The target is the HTH hxlR-type domain-containing protein from Mycolicibacterium madagascariense.

Target sequence: MEVALELIGTRSAMTLLREAFLGARRFDDLVARAGLSSMTASVRLKEFVAAGLMYKRPYQASYGTRCEYVLTDLGHACQPVVRALMQFGMEVEHSERVALDRSADAAS

Starting binder sequence: DKEILRSLDNSLKRFEIELEDYLIKKDDVDEEKIEEVIDDFIDDMKDIYSDKAGDNKKLLKKIKKLLKKYEKRHKKVLKRVLKEKKKKKGHH

Co-folded model of the target and the binder:
């Protein structure tokens, strides 16, 4: 658990992983979709590559090779964690909505 | 050409500001690790903007010059901020 928290236990790390699971692969796409500063994204991506969660893969373009960030098998193992966090967030939002509806019912 | 170079310049300037802010806020900074982060960012910018330039040799040369300029600037920011932090820790 300590190792997992050190790698993915921040908002920025989980947000980048979410966007990677949703198909973002290029640095500029990951930064834009995650809504992170380039500095924060650069730090997290370097940590992911160093830990074996991602690797930079050459991508053949019309005029040369480009790089993209690809999830490894270990990186994909994070997907249940990301999904559980998203589901819990939806549960919290639902609970807040129910509380609002109870307040509205009591006022009527 | 001008729009591509302006976009790159803006990204490099923004990263410089973000880098300084990151360094100021962090208590412990591994200089070698951050130097590698800078190298990785410059490499990512090279990849993105070389793709935008295509086979435009003139633009590619200008992109390389701009990247080299800011690599030096970013590494200067790293050294300056870390030196300032060492002064504060050594003052007792």

Every structure and every change in binding described here comes from computation, not from experiment.

The first mutant combines F15→D and I48→F in the binder, and predicted affinity falls sharply. Originally, F15 in helix 1 rests against the target's S38 and M39, while I48 in helix 2 meets the target's F27 and D28. The model cannot place the mutant reliably. A charge beside methionine and a bulkier residue at 48 are both plausible liabilities.

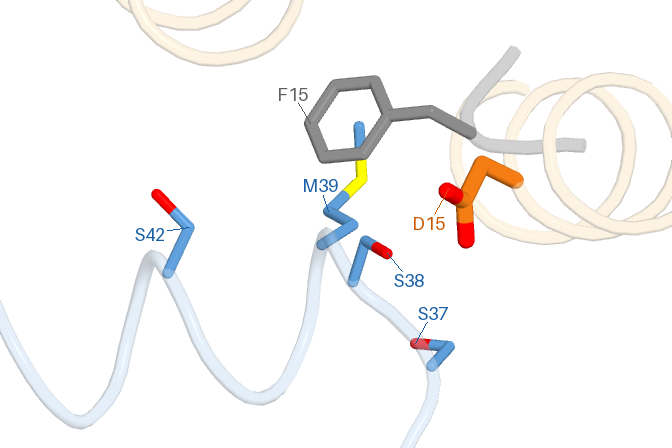
F15→D beside the target's S37, S38, M39 and S42, with the old side chain in gray, the new one in orange and target residues in blue, as in all close-ups. Dashes in these pictures mark polar contacts in a single prediction; the discussion ignores those that don't recur across predictions.

F15→A with D44→G is strongly disfavored by the calculation and yields no dependable complex. Alanine removes the ring at 15. Glycine removes a side chain that touches the target's F27, forms a salt bridge with K56 and hydrogen-bonds to Y69, and it may also loosen helix 2.

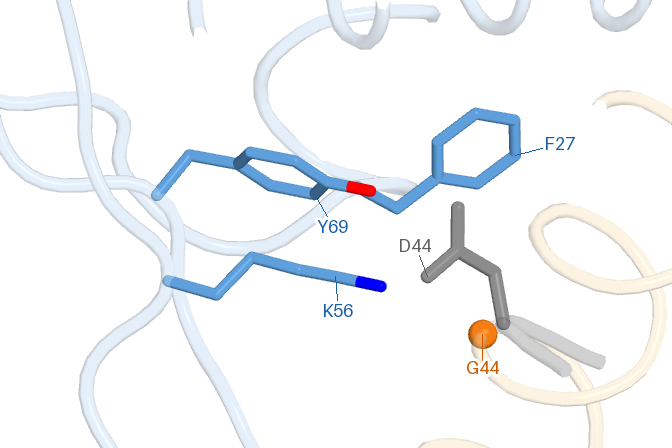
D44→G with the target's F27, K56 and Y69.

With Y22→W and I34→S, the binder is much less likely to bind, by the model. Tryptophan in helix 1 keeps the tyrosine's contacts with the target's M39 and V43, but serine in helix 2 gives up the isoleucine's contact with M39. The binder's V37 also loses M39 and S42, and its E18 loses a hydrogen bond to the S38 backbone. The nonpolar cover around M39 appears to be disturbed.

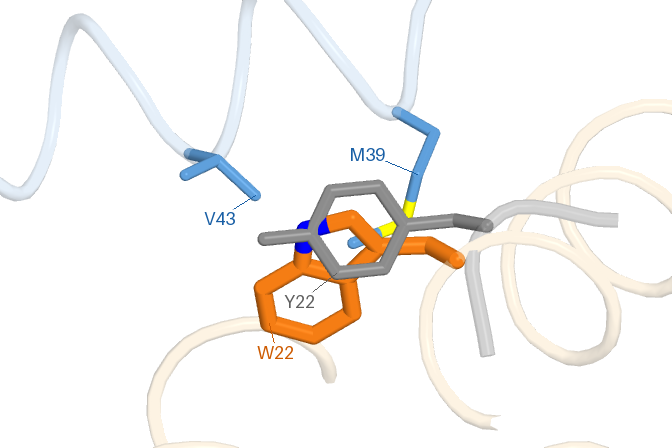
Y22→W with the target's M39 and V43.

Pairing F41→L with I48→K, both in helix 2, brings a large drop in predicted affinity. Leucine keeps the target's F27 but no longer reaches S38, and lysine keeps D28 but leaves F27. The binder's M45 loses F27 too, and D44 loses Y69. Lysine forms no salt bridge with D28 that might offset this thinner packing.

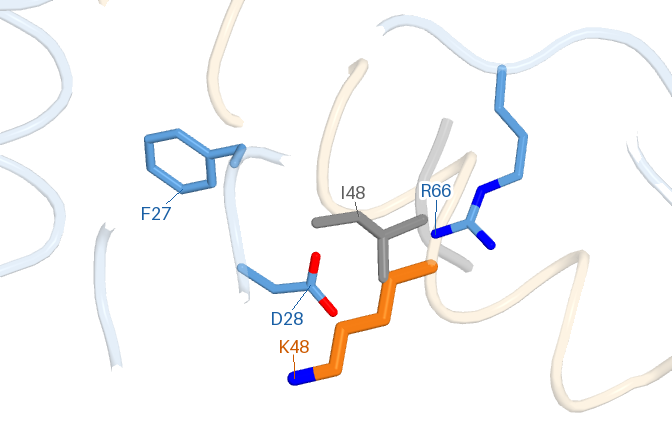
I48→K with the target's F27, D28 and R66.

The calculation heavily disfavors F15→L with L19→I, and the mutant's position on the target is uncertain. Both original residues lie against the target's M39. The replacements are still hydrophobic, which suggests that shape matters here as well as greasiness. The starting binder remains the best design so far.

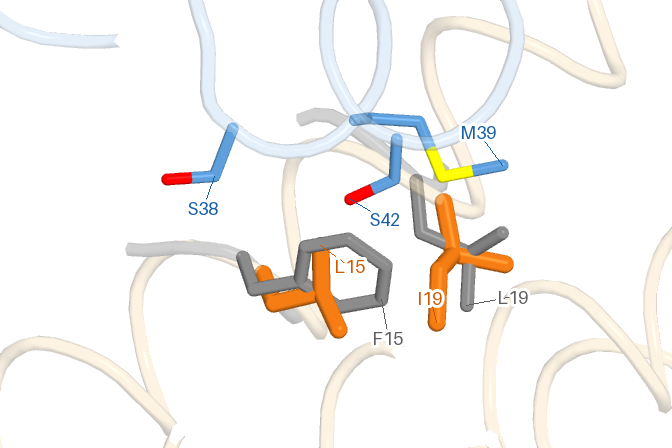
F15→L and L19→I with the target's S38, M39 and S42.

Next come I48→V and D55→P, and predicted affinity rises. The smaller valine stays against the target's D28 and lets go of F27. Proline, in a binder loop, touches the target's Y63 as aspartate did. It may stiffen the loop and offer the ring a less polar partner, though neither mutation is tested alone. Both are carried forward in the new best design so far.

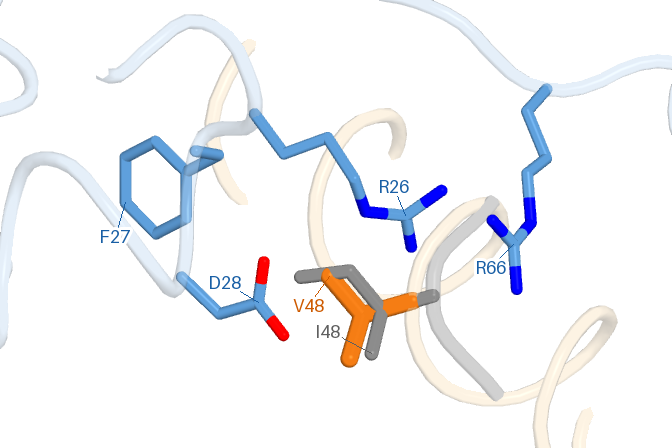
I48→V with the target's R26, F27, D28 and R66.

I17→R with D44→N leaves predicted affinity about the same, so neither is kept. Position 17 in helix 1 has no lasting contact with the target in either form. Asparagine still touches the target's F27 and hydrogen-bonds to Y69, and it replaces the K56 salt bridge with a hydrogen bond. Although the binder's D47 also loses a salt bridge to the target's R26, a charge at 44 seems dispensable.

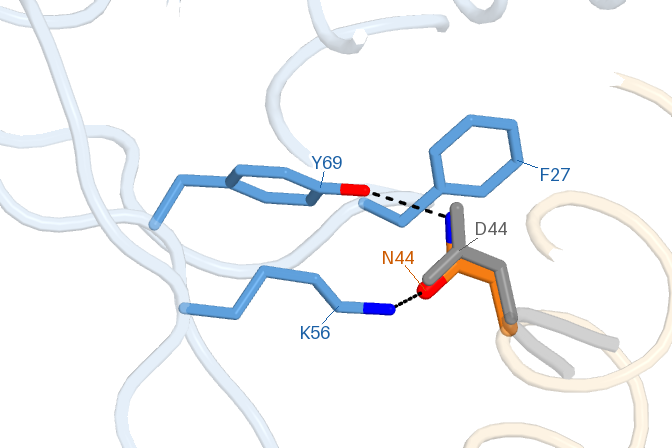
D44→N with the target's F27, K56 and Y69.

A mutant carrying E36→K and V48→T is less likely to bind, by the model. The change at 36 in helix 2 turns a salt bridge with the target's K46 into a meeting of positive side chains. Threonine still touches the target's D28 but is more polar than valine, and the binder's D47 again parts from R26. Charge repulsion is a reasonable suspect, though it is not isolated.

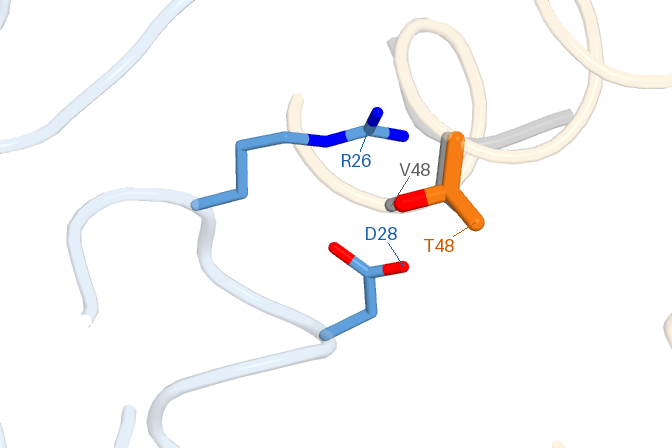
V48→T with the target's R26 and D28.

K33→F together with D44→N is favored by the calculation and becomes the best design so far. Lysine 33 in helix 2 offered a salt bridge to the target's E47, whereas phenylalanine lies across V43, K46 and E47, whose side chains all present nonpolar carbon. N44 retains F27 and the hydrogen bond to Y69, while the binder's D47 loses R26 and a side contact with C67. Because D44→N made little difference in its earlier pairing, the new ring is the likelier source of the gain.

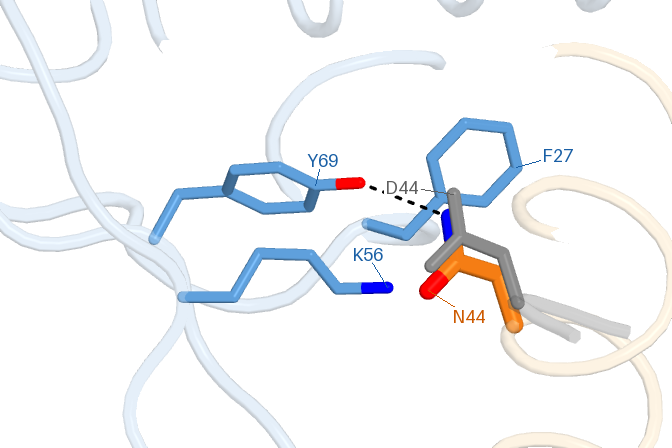
D44→N with the target's F27, K56 and Y69.

Predicted affinity falls with F15→Y and P55→L. Tyrosine keeps the target's S38 and M39 and adds a hydrogen bond to S42, but leucine no longer holds steadily against Y63. The cost could lie in the lost loop contact or in fitting a hydroxyl into the interface. An extra hydrogen bond does not guarantee a better design.

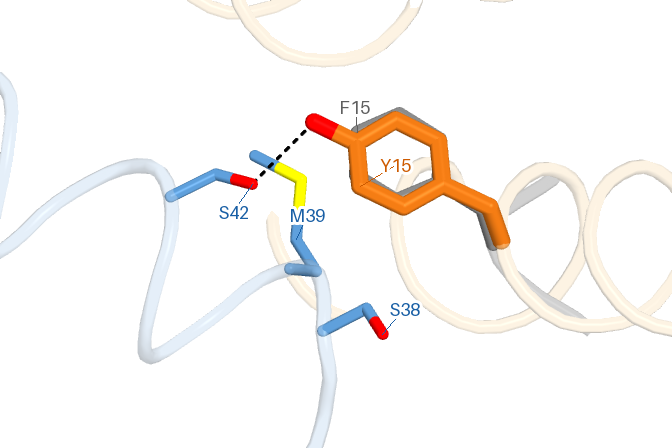
F15→Y with the target's S38, M39 and S42.

On its own, E36→M makes no clear difference to predicted affinity and is not adopted. In the best design so far, E36 touches the target's K46 without a salt bridge, and methionine makes the same contact. The binder's D51 loses its salt bridge to the target's R26. Position 36 apparently need not be acidic.

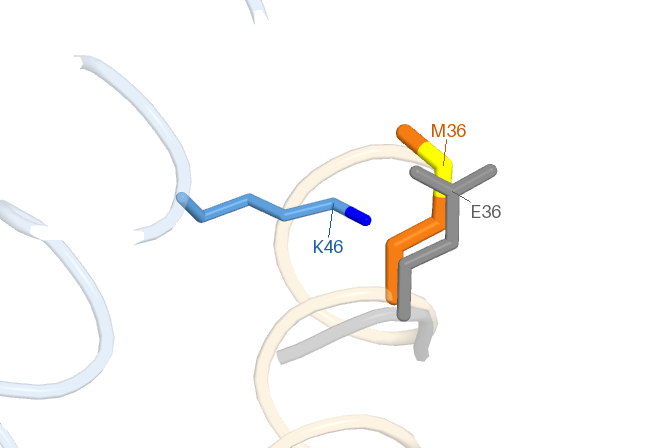
E36→M with the target's K46.

E18→W and D47→E make the binder far less likely to bind, by the model, and no trustworthy arrangement emerges. E18 in helix 1 normally touches the target's S37 and M39 and hydrogen-bonds to the M39 backbone, an interaction that bulky tryptophan is ill suited to copy. D47 in helix 2 hydrogen-bonds with the target's R66 and C67, where an extra methylene could spoil the geometry.

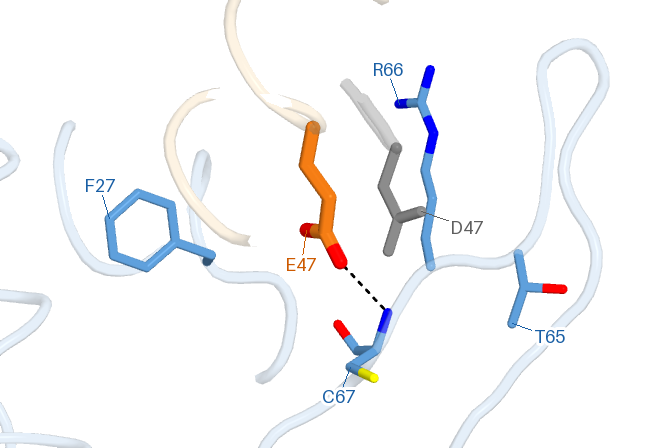
D47→E with the target's F27, T65, R66 and C67.

The calculation rates F15→Y with D40→F about level with the best design so far, which stays unchanged. Tyrosine touches the target's S38 and M39, this time without bonding to S42. Phenylalanine in helix 2 trades the aspartate's salt bridge with K46 for contact with the target's S42, L45, K46 and Y69. The binder's N44 gains contact with Y69, and D47 regains R26 and C67. These contacts do not explain the flat outcome, though the mutations may offset each other.

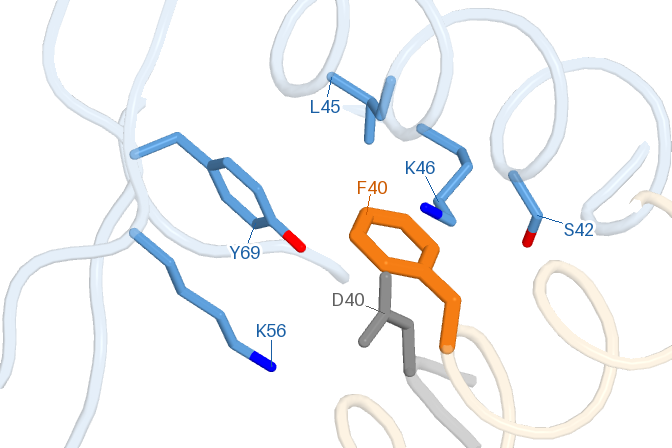
D40→F with the target's S42, L45, K46, K56 and Y69.

D40→L alone raises predicted affinity and joins the best design so far. Leucine gives up the same salt bridge and settles against the target's S42, L45 and K46. Here too, the binder's N44 gains contact with Y69 and D47 recovers R26 and C67. Covering L45 and the carbon chain of K46 seems to be worth more than pairing with the lysine's charge.

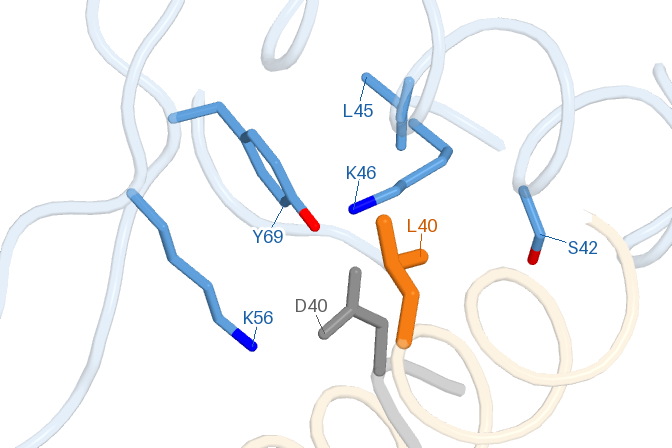
D40→L with the target's S42, L45, K46, K56 and Y69.

With P55→A, predicted affinity is essentially unchanged, and proline stays. Alanine touches the target's Y63 just as proline does. The rigid ring therefore seems unnecessary, and a compact side chain that maintains this contact may be enough.

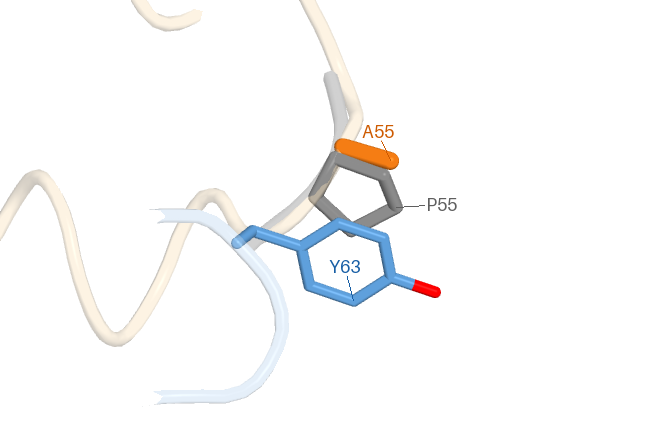
P55→A with the target's Y63.

M45→Q with V48→I is strongly disfavored, leaving the model unsure where the binder sits. Glutamine puts a polar amide where methionine in helix 2 lay against the target's F27. Isoleucine, beside the target's D28, merely restores the starting residue, which was compatible with a well-defined complex. That points toward position 45, without proving it responsible.

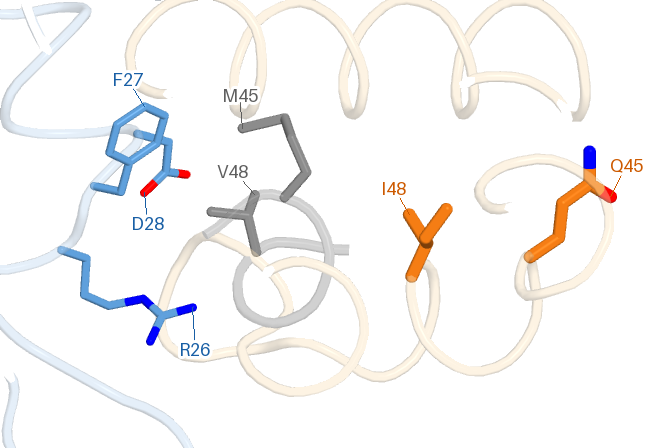
V48→I and M45→Q, laid onto the earlier design's pose, with the target's R26, F27 and D28.

Tested by itself, F15→D sends predicted affinity steeply down. Aspartate touches the target's M39 and hydrogen-bonds to its backbone, but loses S38. The binder's E18 gives up its hydrogen bonds to the S38 and M39 backbone and bonds to S37 instead. New contacts from the binder's L40 to K56 and F41 to M39 do not compensate. The carboxylate probably both removes useful nonpolar surface and competes with E18.

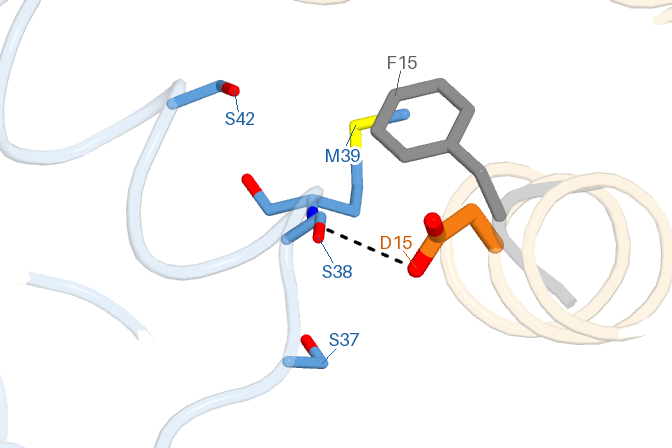
F15→D with the target's S37, S38, M39 and S42.

E18→A with D43→A is less likely to bind, by the model. Alanine 18 still touches the target's M39 but loses S37 and cannot make the glutamate's hydrogen bonds to the S38 and M39 backbone. Position 43 in helix 2 only grazes the target's K56 before and after, and the binder's N44 loses some contact with Y69. The missing hydrogen bonds are the more probable cause.

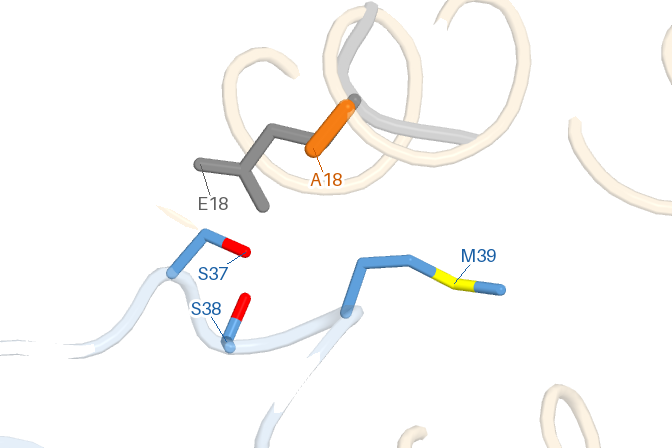
E18→A with the target's S37, S38 and M39.

The best design overall carries K33→F, D40→L, D44→N, I48→V and D55→P. Its predicted affinity is far above that of the starting binder, and its interface is modelled with confidence.

Final binder sequence: DKEILRSLDNSLKRFEIELEDYLIKKDDVDEEFIEEVIDLFIDNMKDVYSDKAGPNKKLLKKIKKLLKKYEKRHKKVLKRVLKEKKKKKGHH

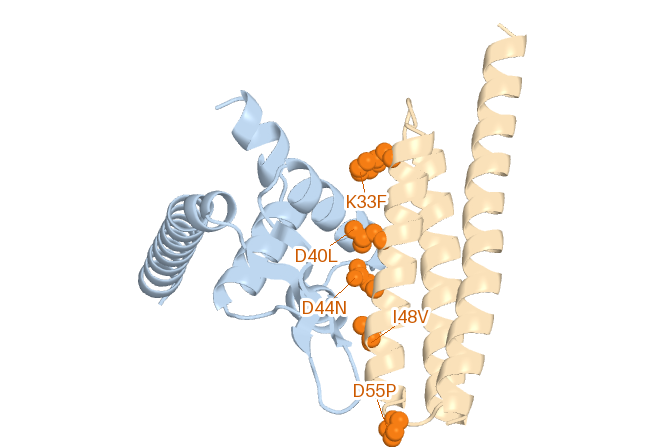
The final complex, with the target in pale blue, the binder in pale orange and side chains that differ from the start as orange spheres.

For this target, the predictions favor a nonpolar cover over M39 and V43, supplied by the binder's F15, L19, Y22 and V37. Position 15 does best with an aromatic ring and poorly with aspartate. Beside it, glutamate at 18 suits the backbone of the target's S38 and M39. Farther along that target helix, the calculation prefers hydrophobic residues at binder positions 33 and 40, namely phenylalanine and leucine, to the original salt bridges. Position 36 accepts glutamate or methionine, while lysine facing the target's K46 is best avoided.

Around the target's F27, the predictions favor keeping the binder's F41 and M45, with asparagine or aspartate at 44 to hydrogen-bond to Y69. The binder's acidic D47 and D51 complement the target's R26 and R66, valine at 48 fits against D28, and proline or alanine at 55 meets Y63. Much of this rests on paired mutations, so individual preferences are tentative. The recurring warning is against shrinking the nonpolar residues around the target's M39 and F27 or making them polar, and against disturbing the backbone hydrogen bonds next to them.